Shaping a minibinder for a HEPN domain protein

The target is a HEPN domain-containing protein from candidate-phyla bacteria, or possibly one domain of it: MDYKEVVMYWKKTAEHDFDTMLGLKKLKRYSDCLFFGHIVLEKILKALVVKITKKQSPRIHDLVRLHDLAKLNLSEEYILFLKEVNNFNIATRYPDFKLQFYQVCTRDFTEGYYKRIVALYEMLCQKLK

The starting binder has 72 residues: NLPPFTKAEQALFMRYLTRMSALAKERFAALFDAVGEDDVSDEEHAEVEAYLREEFAKIFKEMMKALKKLNQ

Predicted complex (target, then binder):
């Protein structure tokens, strides 16, 4: 598959999942919303990695590693934020933690992360252009 | 419905998740360095996932004990 087709694949699937994240927020499905926040950032970062390396996307979920491979050089504040969002992937992939993650994801907790995820996603989409 | 966590419970939970995320990062990084990202087999990936599942189960038990202690 041509690398440009791979970039488009990740971009389009990220857009689809972003719409899902917005819907989950509206439905007050807070833990699911933040899980999709991780997925959305992972997919757009994979698009950026493929664009710069011209290789298949890496099979990793670590947003910080993807950021480094994409050579984005974002500020430390963004790096720390990506580390925090990585936690949402772990919390939902390992079922022992699922009920506790539901209890963590209050409206206020979720709103804070949600706004930052949306802003970062939009910035990353601009970098992909 | 389960009661929402307090700020203290949220912070404790997130500290344990950060530890788990760091462990996952280190183990996948070691695999990637040893084999090469493009050469990692489904079996090698699954082996790391199985290891992490066992370690995360231990961390979960530790976290639940800490949460109970926090609420006493």
């Amino acid at each position: 598959m041509d690398y440009k087709e791979v970039v488009m694949y990740w971009k389009k699937t990220a857009e689809h999942d972003f719409d899902t994240m917005l819907g989950l927020k509206k439905l007050k499905r807070y833990s699911d919303c933040l899980f999709f926040g991780h997925i959305v950032l992972e997919k757009i970062l994979k698009a950026l990695v493929v664009k710069i390396t011209k290789k298949q996307s890496p099979r990793i979920h670590d947003l910080v590693r993807l950021h480094d491979l994409a050579k984005l050089n974002l500020s430390e504040e963004y790096i720390l934020f990506l580390k925090e969002v990585n936690n949402f992937n772990i919390a939902t992939r390992y079922p022992d933690f699922k009920l506790q993650f539901y209890q963590v994801c209050t409206r206020d907790f979720t709103e804070g992360y949600y706004k930052r995820i949306v802003a970062l996603y939009e910035m990353l989409c601009q970098k992909l252009k | 419905n389960l009661p929402p966590f307090t700020k203290a419970e949220q912070a404790l939970f997130m500290r344990y998740l950060t530890r788990m995320s760091a462990l996952a990062k280190e183990r996948f990084a070691a695999l990637f360095d040893a084999v090469g990202e493009d050469d990692v087999s489904d079996e090698e990936h699954a082996e790391v996932e199985a290891y992490l599942r066992e370690e995360f189960a231990k961390i979960f038990k530790e976290m639940m004990k800490a949460l109970k202690k926090l609420n006493q």

The binder's two helices cover a largely hydrophobic patch around the target's I90, A91, F97 and V104, bordered by polar N87, Q100 and Q103 and charged R59, R93 and D96. All structures and outcomes here come from computational prediction, with no experiment to confirm them. Mutations are always in the binder, and each variant is compared with the parent sequence, which changes only when a variant outranks it.

What do L2N and M20K do? They bring a predicted loss. N2 gives up the target's L99, while K20 puts a charge against its I90 and F97, a greasy spot that probably suits methionine better.

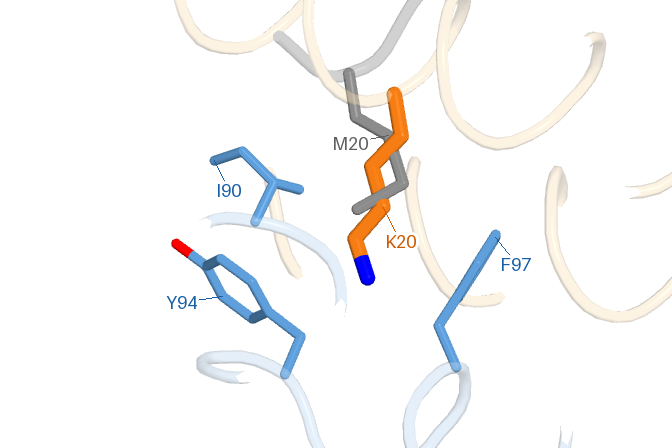
M20K beside target I90, Y94 and F97, with the old side chain gray, the new one orange and target residues blue. In every panel, a dashed line is a polar contact in that particular model; a bond that most other predictions lack is treated as absent in the text.

How about P3A with V40I? The ranking hardly moves. These positions hydrogen-bond to the target's Q103 and R59, respectively, through backbone atoms, and both bonds survive the new side chains.

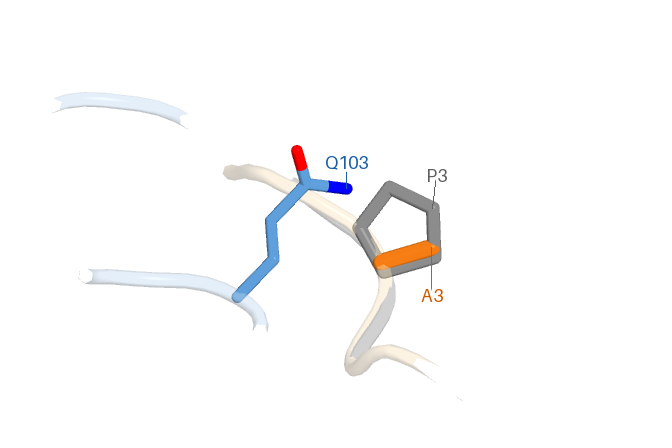
P3A beside target Q103.

What happens with M20Y and F60I? Predicted affinity falls sharply. Y20 gains a hydrogen bond to the target's Y94 but leaves F97, and I60 no longer reaches the target's Q100. Disturbed packing around F97 is a plausible cause.

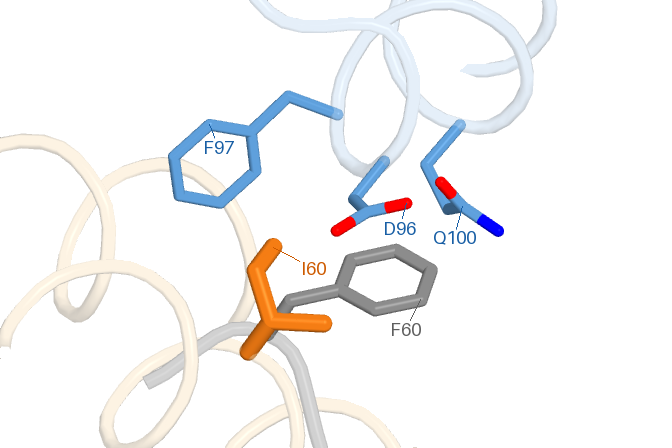
F60I with target D96, F97 and Q100.

How do P3A, F60D and M64W fare? The variant ranks lower. A3 keeps its backbone bond, but D60 replaces an aromatic ring with a negative charge beside the target's D96, likely repelling it. W64 also loses the target's Q100.

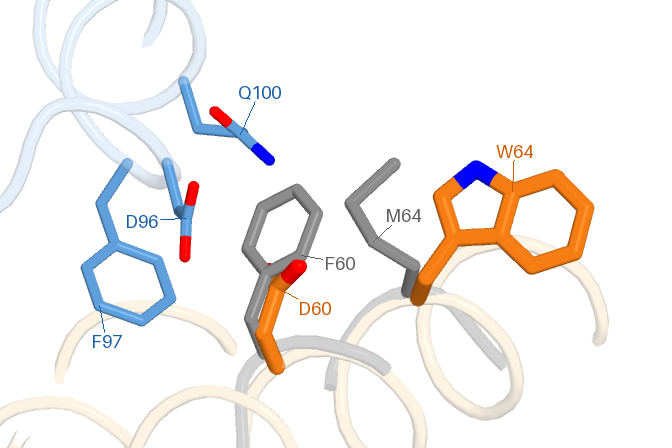
F60D and M64W with target D96, F97 and Q100.

What follows from F5S and V40Y? Computed binding stays about level. S5 trades ring packing for hydrogen bonds to the target backbone at Q103 and V104, while Y40 rests against the target's R59. New contacts along the binder's first helix may offset those lost near its N terminus.

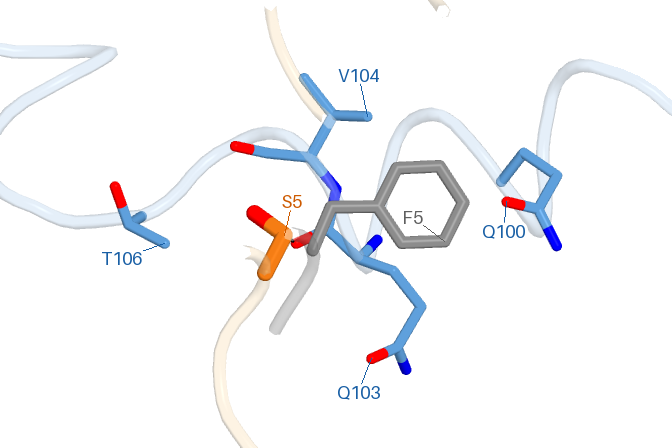
F5S with target Q100, Q103, V104 and T106.

And T18S, E37D and V40L? Computed binding goes down. The hydrogen bonds to the target's N87 and R59 persist, and D37 loses only a glancing touch on its L69, so the contacts leave this result unexplained.

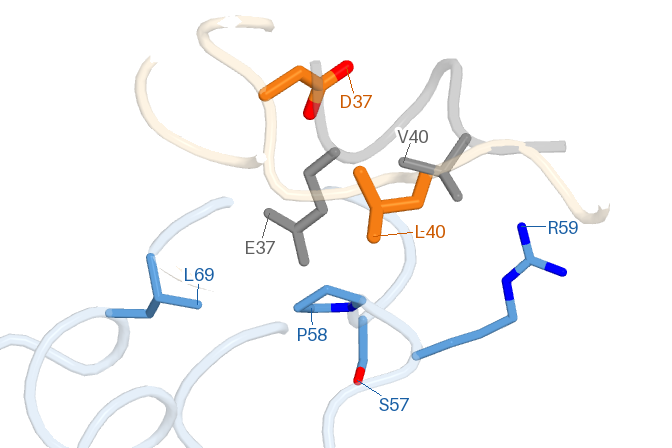
E37D and V40L with target S57, P58, R59 and L69.

Where do L2E, T18F and D42G lead? To a predicted loss. E2 lets go of the target's L99, F18 swaps a hydrogen bond to its N87 for packing, and G42 cannot form the salt bridge to its R59. Any of these could contribute.

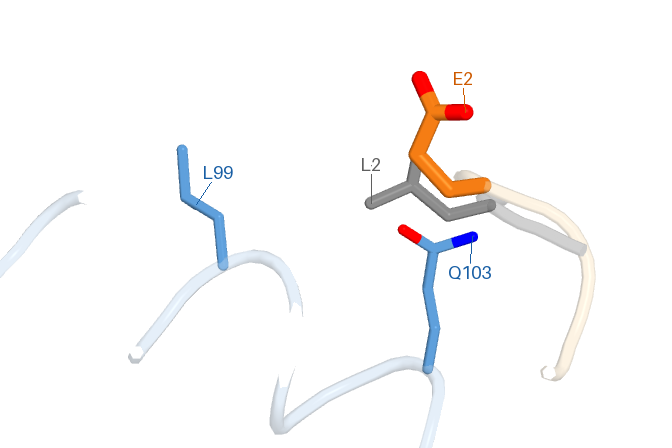
L2E beside target L99 and Q103.

What about M14Q, L17K and F56L? The variant ranks far lower, and its placement on the target is too uncertain to read contacts. In the parent sequence, L17 lies against the target's N87 and A91. Burying lysine there is probably costly, though the other mutations may share the blame.

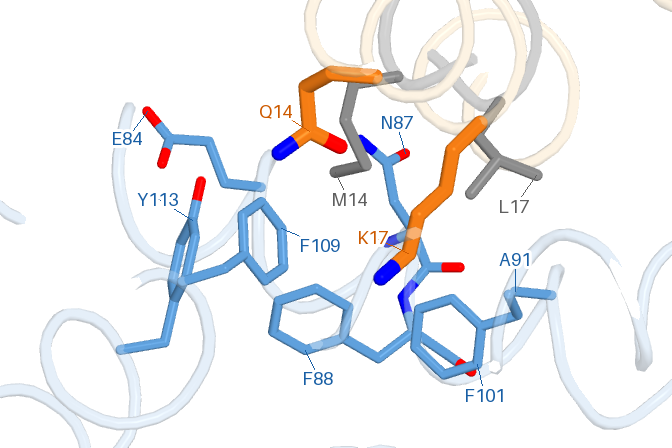
L17K and M14Q overlaid on the parent's pose, with target E84, N87, F88, A91, F101, F109 and Y113.

How does the binder take F5L, S21H and D42E? Predicted affinity falls. L5 loses the target's Q100, and H21 exchanges a hydrogen bond to its N87 for contact with N86. E42 keeps its charge yet loses the target's R59, suggesting that side-chain length matters for this salt bridge.

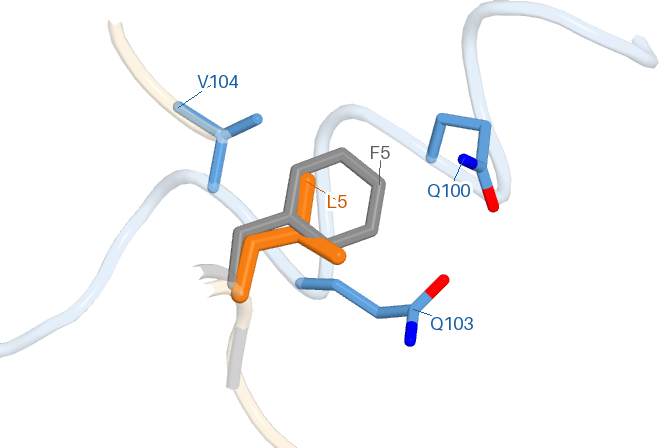
F5L with target Q100, Q103 and V104.

What comes of F5I, E37D and F56Y? The ranking is essentially unchanged. I5 loses the backbone bond to the target's Q103, while D37 gains a salt bridge to its R65, perhaps an even trade. Y56 keeps phenylalanine's partners on the target, I90 and Y94.

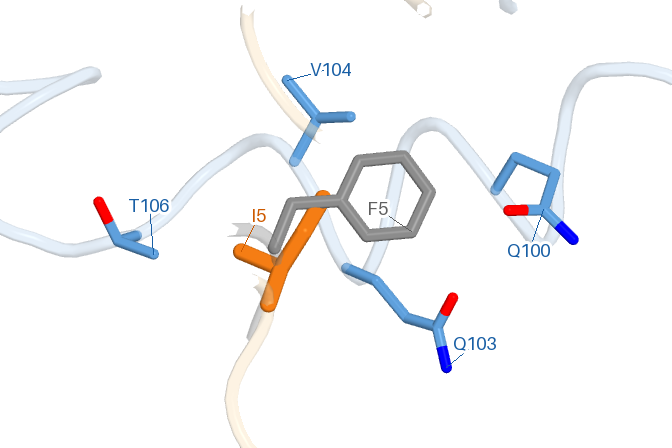
F5I with target Q100, Q103, V104 and T106.

How do S21M and L52V compare? They rank lower. M21 spreads across the target's D62, N86 and I90 but forfeits the hydrogen bond to N87, which may be worth more than the added packing. Position 52 only grazes the target's Y94 either way.

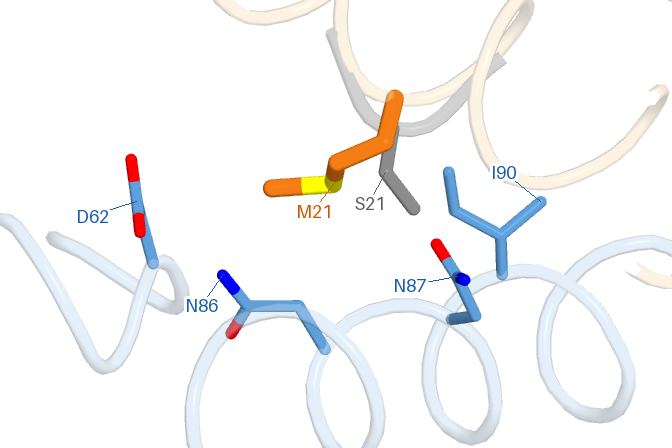
S21M with target D62, N86, N87 and I90.

What is the effect of F13T, L17Y and D38L? A large predicted loss, with no reliable binding arrangement. The parent's F13 nestles among the target's F97, Q100, F101 and V104. Threonine probably underfills that pocket, and tyrosine may be too bulky at position 17.

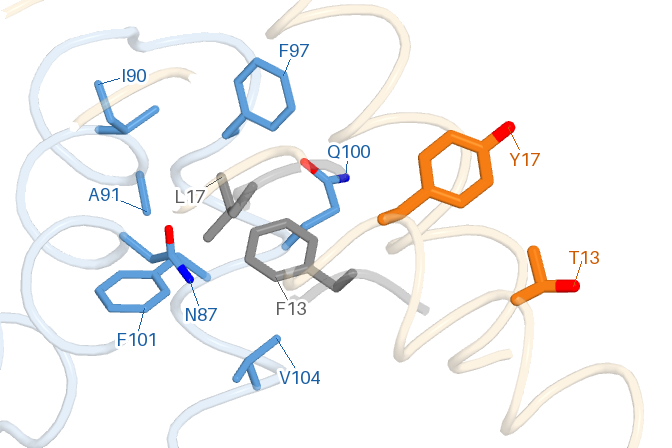
L17Y and F13T overlaid on the parent's pose, with target N87, I90, A91, F97, Q100, F101 and V104.

How about P3K with L17I? Predicted affinity rises, and this becomes the parent sequence. K3 keeps the same backbone bond, while I17 retains the target's N87 and A91 and adds I90 and F97. Isoleucine branches closer to the backbone than leucine and seems to fit this patch better, although it is not tested alone.

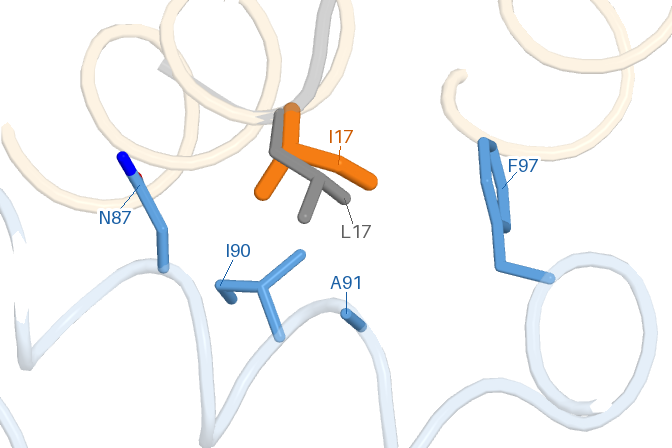
L17I with target N87, I90, A91 and F97.

What do F13Y, E49A and F60P do? Computed binding goes down. Y13 bonds to the backbone of the target's F97 but loses A91. A49 gives up both a salt bridge to the target's R93 and a hydrogen bond to its Y94, and proline at 60 may distort the binder's second helix.

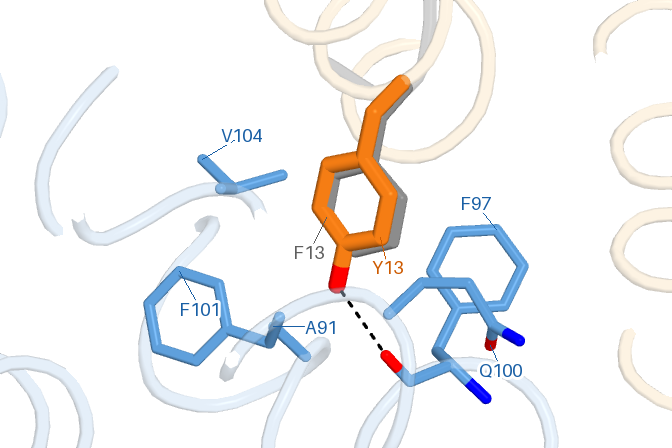
F13Y with target A91, F97, Q100, F101 and V104.

And K3Y, F32L and M64Y? This variant ranks lower. Y3 keeps the backbone bond, and L32 still meets the target's I60 while adding R65. Y64 loses the target's Q100, as tryptophan did, hinting that flexible methionine fits there better than a ring.

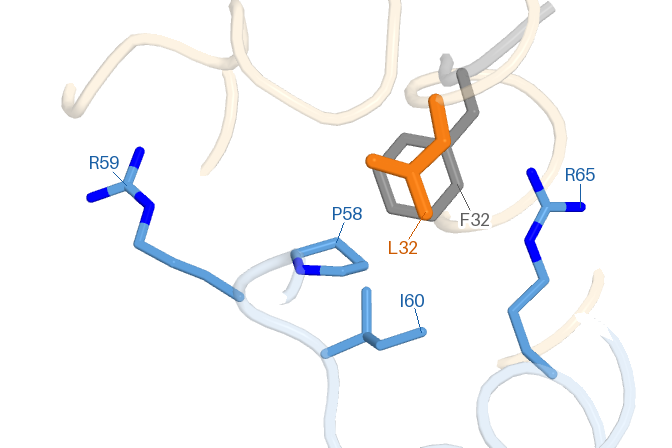
F32L with target P58, R59, I60 and R65.

What happens with F5Y, A24R and S41A? They give a predicted gain, and all three join the parent sequence. Y5 adds a hydrogen bond to the target's Q100, and R24 is long enough to bond to its Y94, despite the nearby positive R93. These bonds may explain the gain, since A41 merely drops a faint contact.

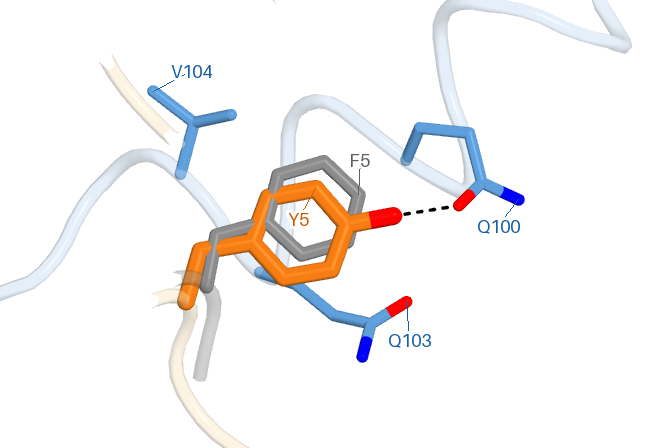
F5Y with target Q100, Q103 and V104.

How do T18K and E49P fare? Predicted affinity falls. The target's N87 loses its hydrogen bonds to binder positions 18 and 21. P49, like alanine before it, abandons the target's R93 and Y94, and it may also kink the helix.

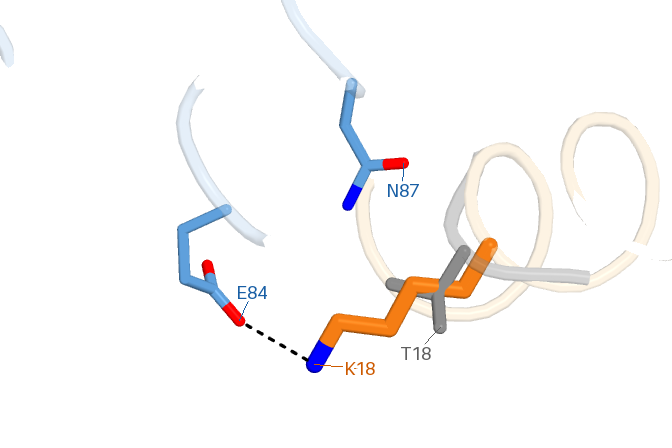
T18K beside target E84 and N87.

What comes of S21T and A29D? Computed binding goes up, and both enter the parent sequence. T21 keeps the hydroxyl bond to the target's N87 and adds contact with N86. D29 forms a salt bridge with the target's R65, though it sits near negative D62, which now pairs with the binder's K25. Either mutation could be responsible.

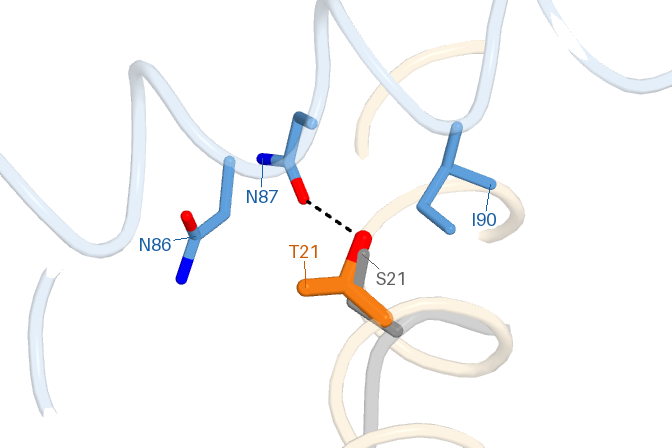
S21T with target N86, N87 and I90.

What about K3E, D29E and F32R? The result is a predicted loss. E3 keeps the backbone bond, but the binder's E29 and D33 make no salt bridge to the target's R65. R32 sets a positive charge beside that arginine, probably upsetting the network.

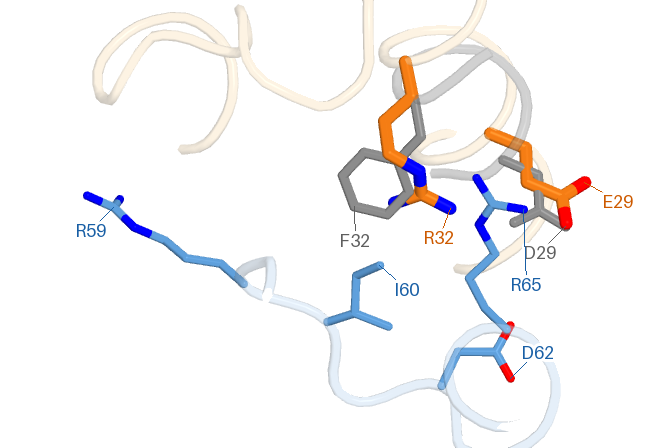
F32R and D29E with target R59, I60, D62 and R65.

The best design carries P3K, F5Y, L17I, S21T, A24R, A29D and S41A. It ranks far higher than the start and has a confidently predicted interface: NLKPYTKAEQALFMRYITRMTALRKERFDALFDAVGEDDVADEEHAEVEAYLREEFAKIFKEMMKALKKLNQ

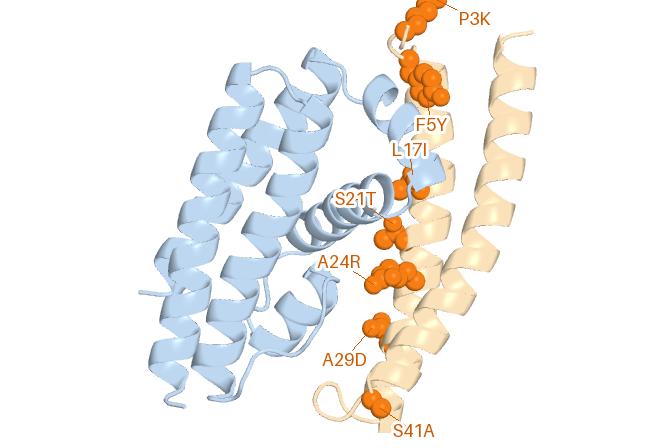
The whole complex, with the target pale blue, the binder pale orange and side chains that differ from the start as orange spheres.

For this target, the predictions favor a hydrophobic center: F13, I17 and M20 on the binder's first helix, backed by F60 on the second, covering the target's I90, A91 and F97. Beside it, they favor threonines at 18 and 21 to hydrogen-bond with the target's N87, and E49 and R24 to engage its Y94. At the rim, aspartates at 29 and 42 meet the target's R65 and R59. Position 3 works through its backbone and tolerates several side chains, while tyrosine at 5 keeps both ring packing and a backbone bond.

Because the mutations come in groups, these preferences are inferences. The predictions argue against charges in the hydrophobic center, a small residue at 13, bulky ones at 17 or 21, rings at 64, prolines in the second helix, and a positive charge facing the target's R65.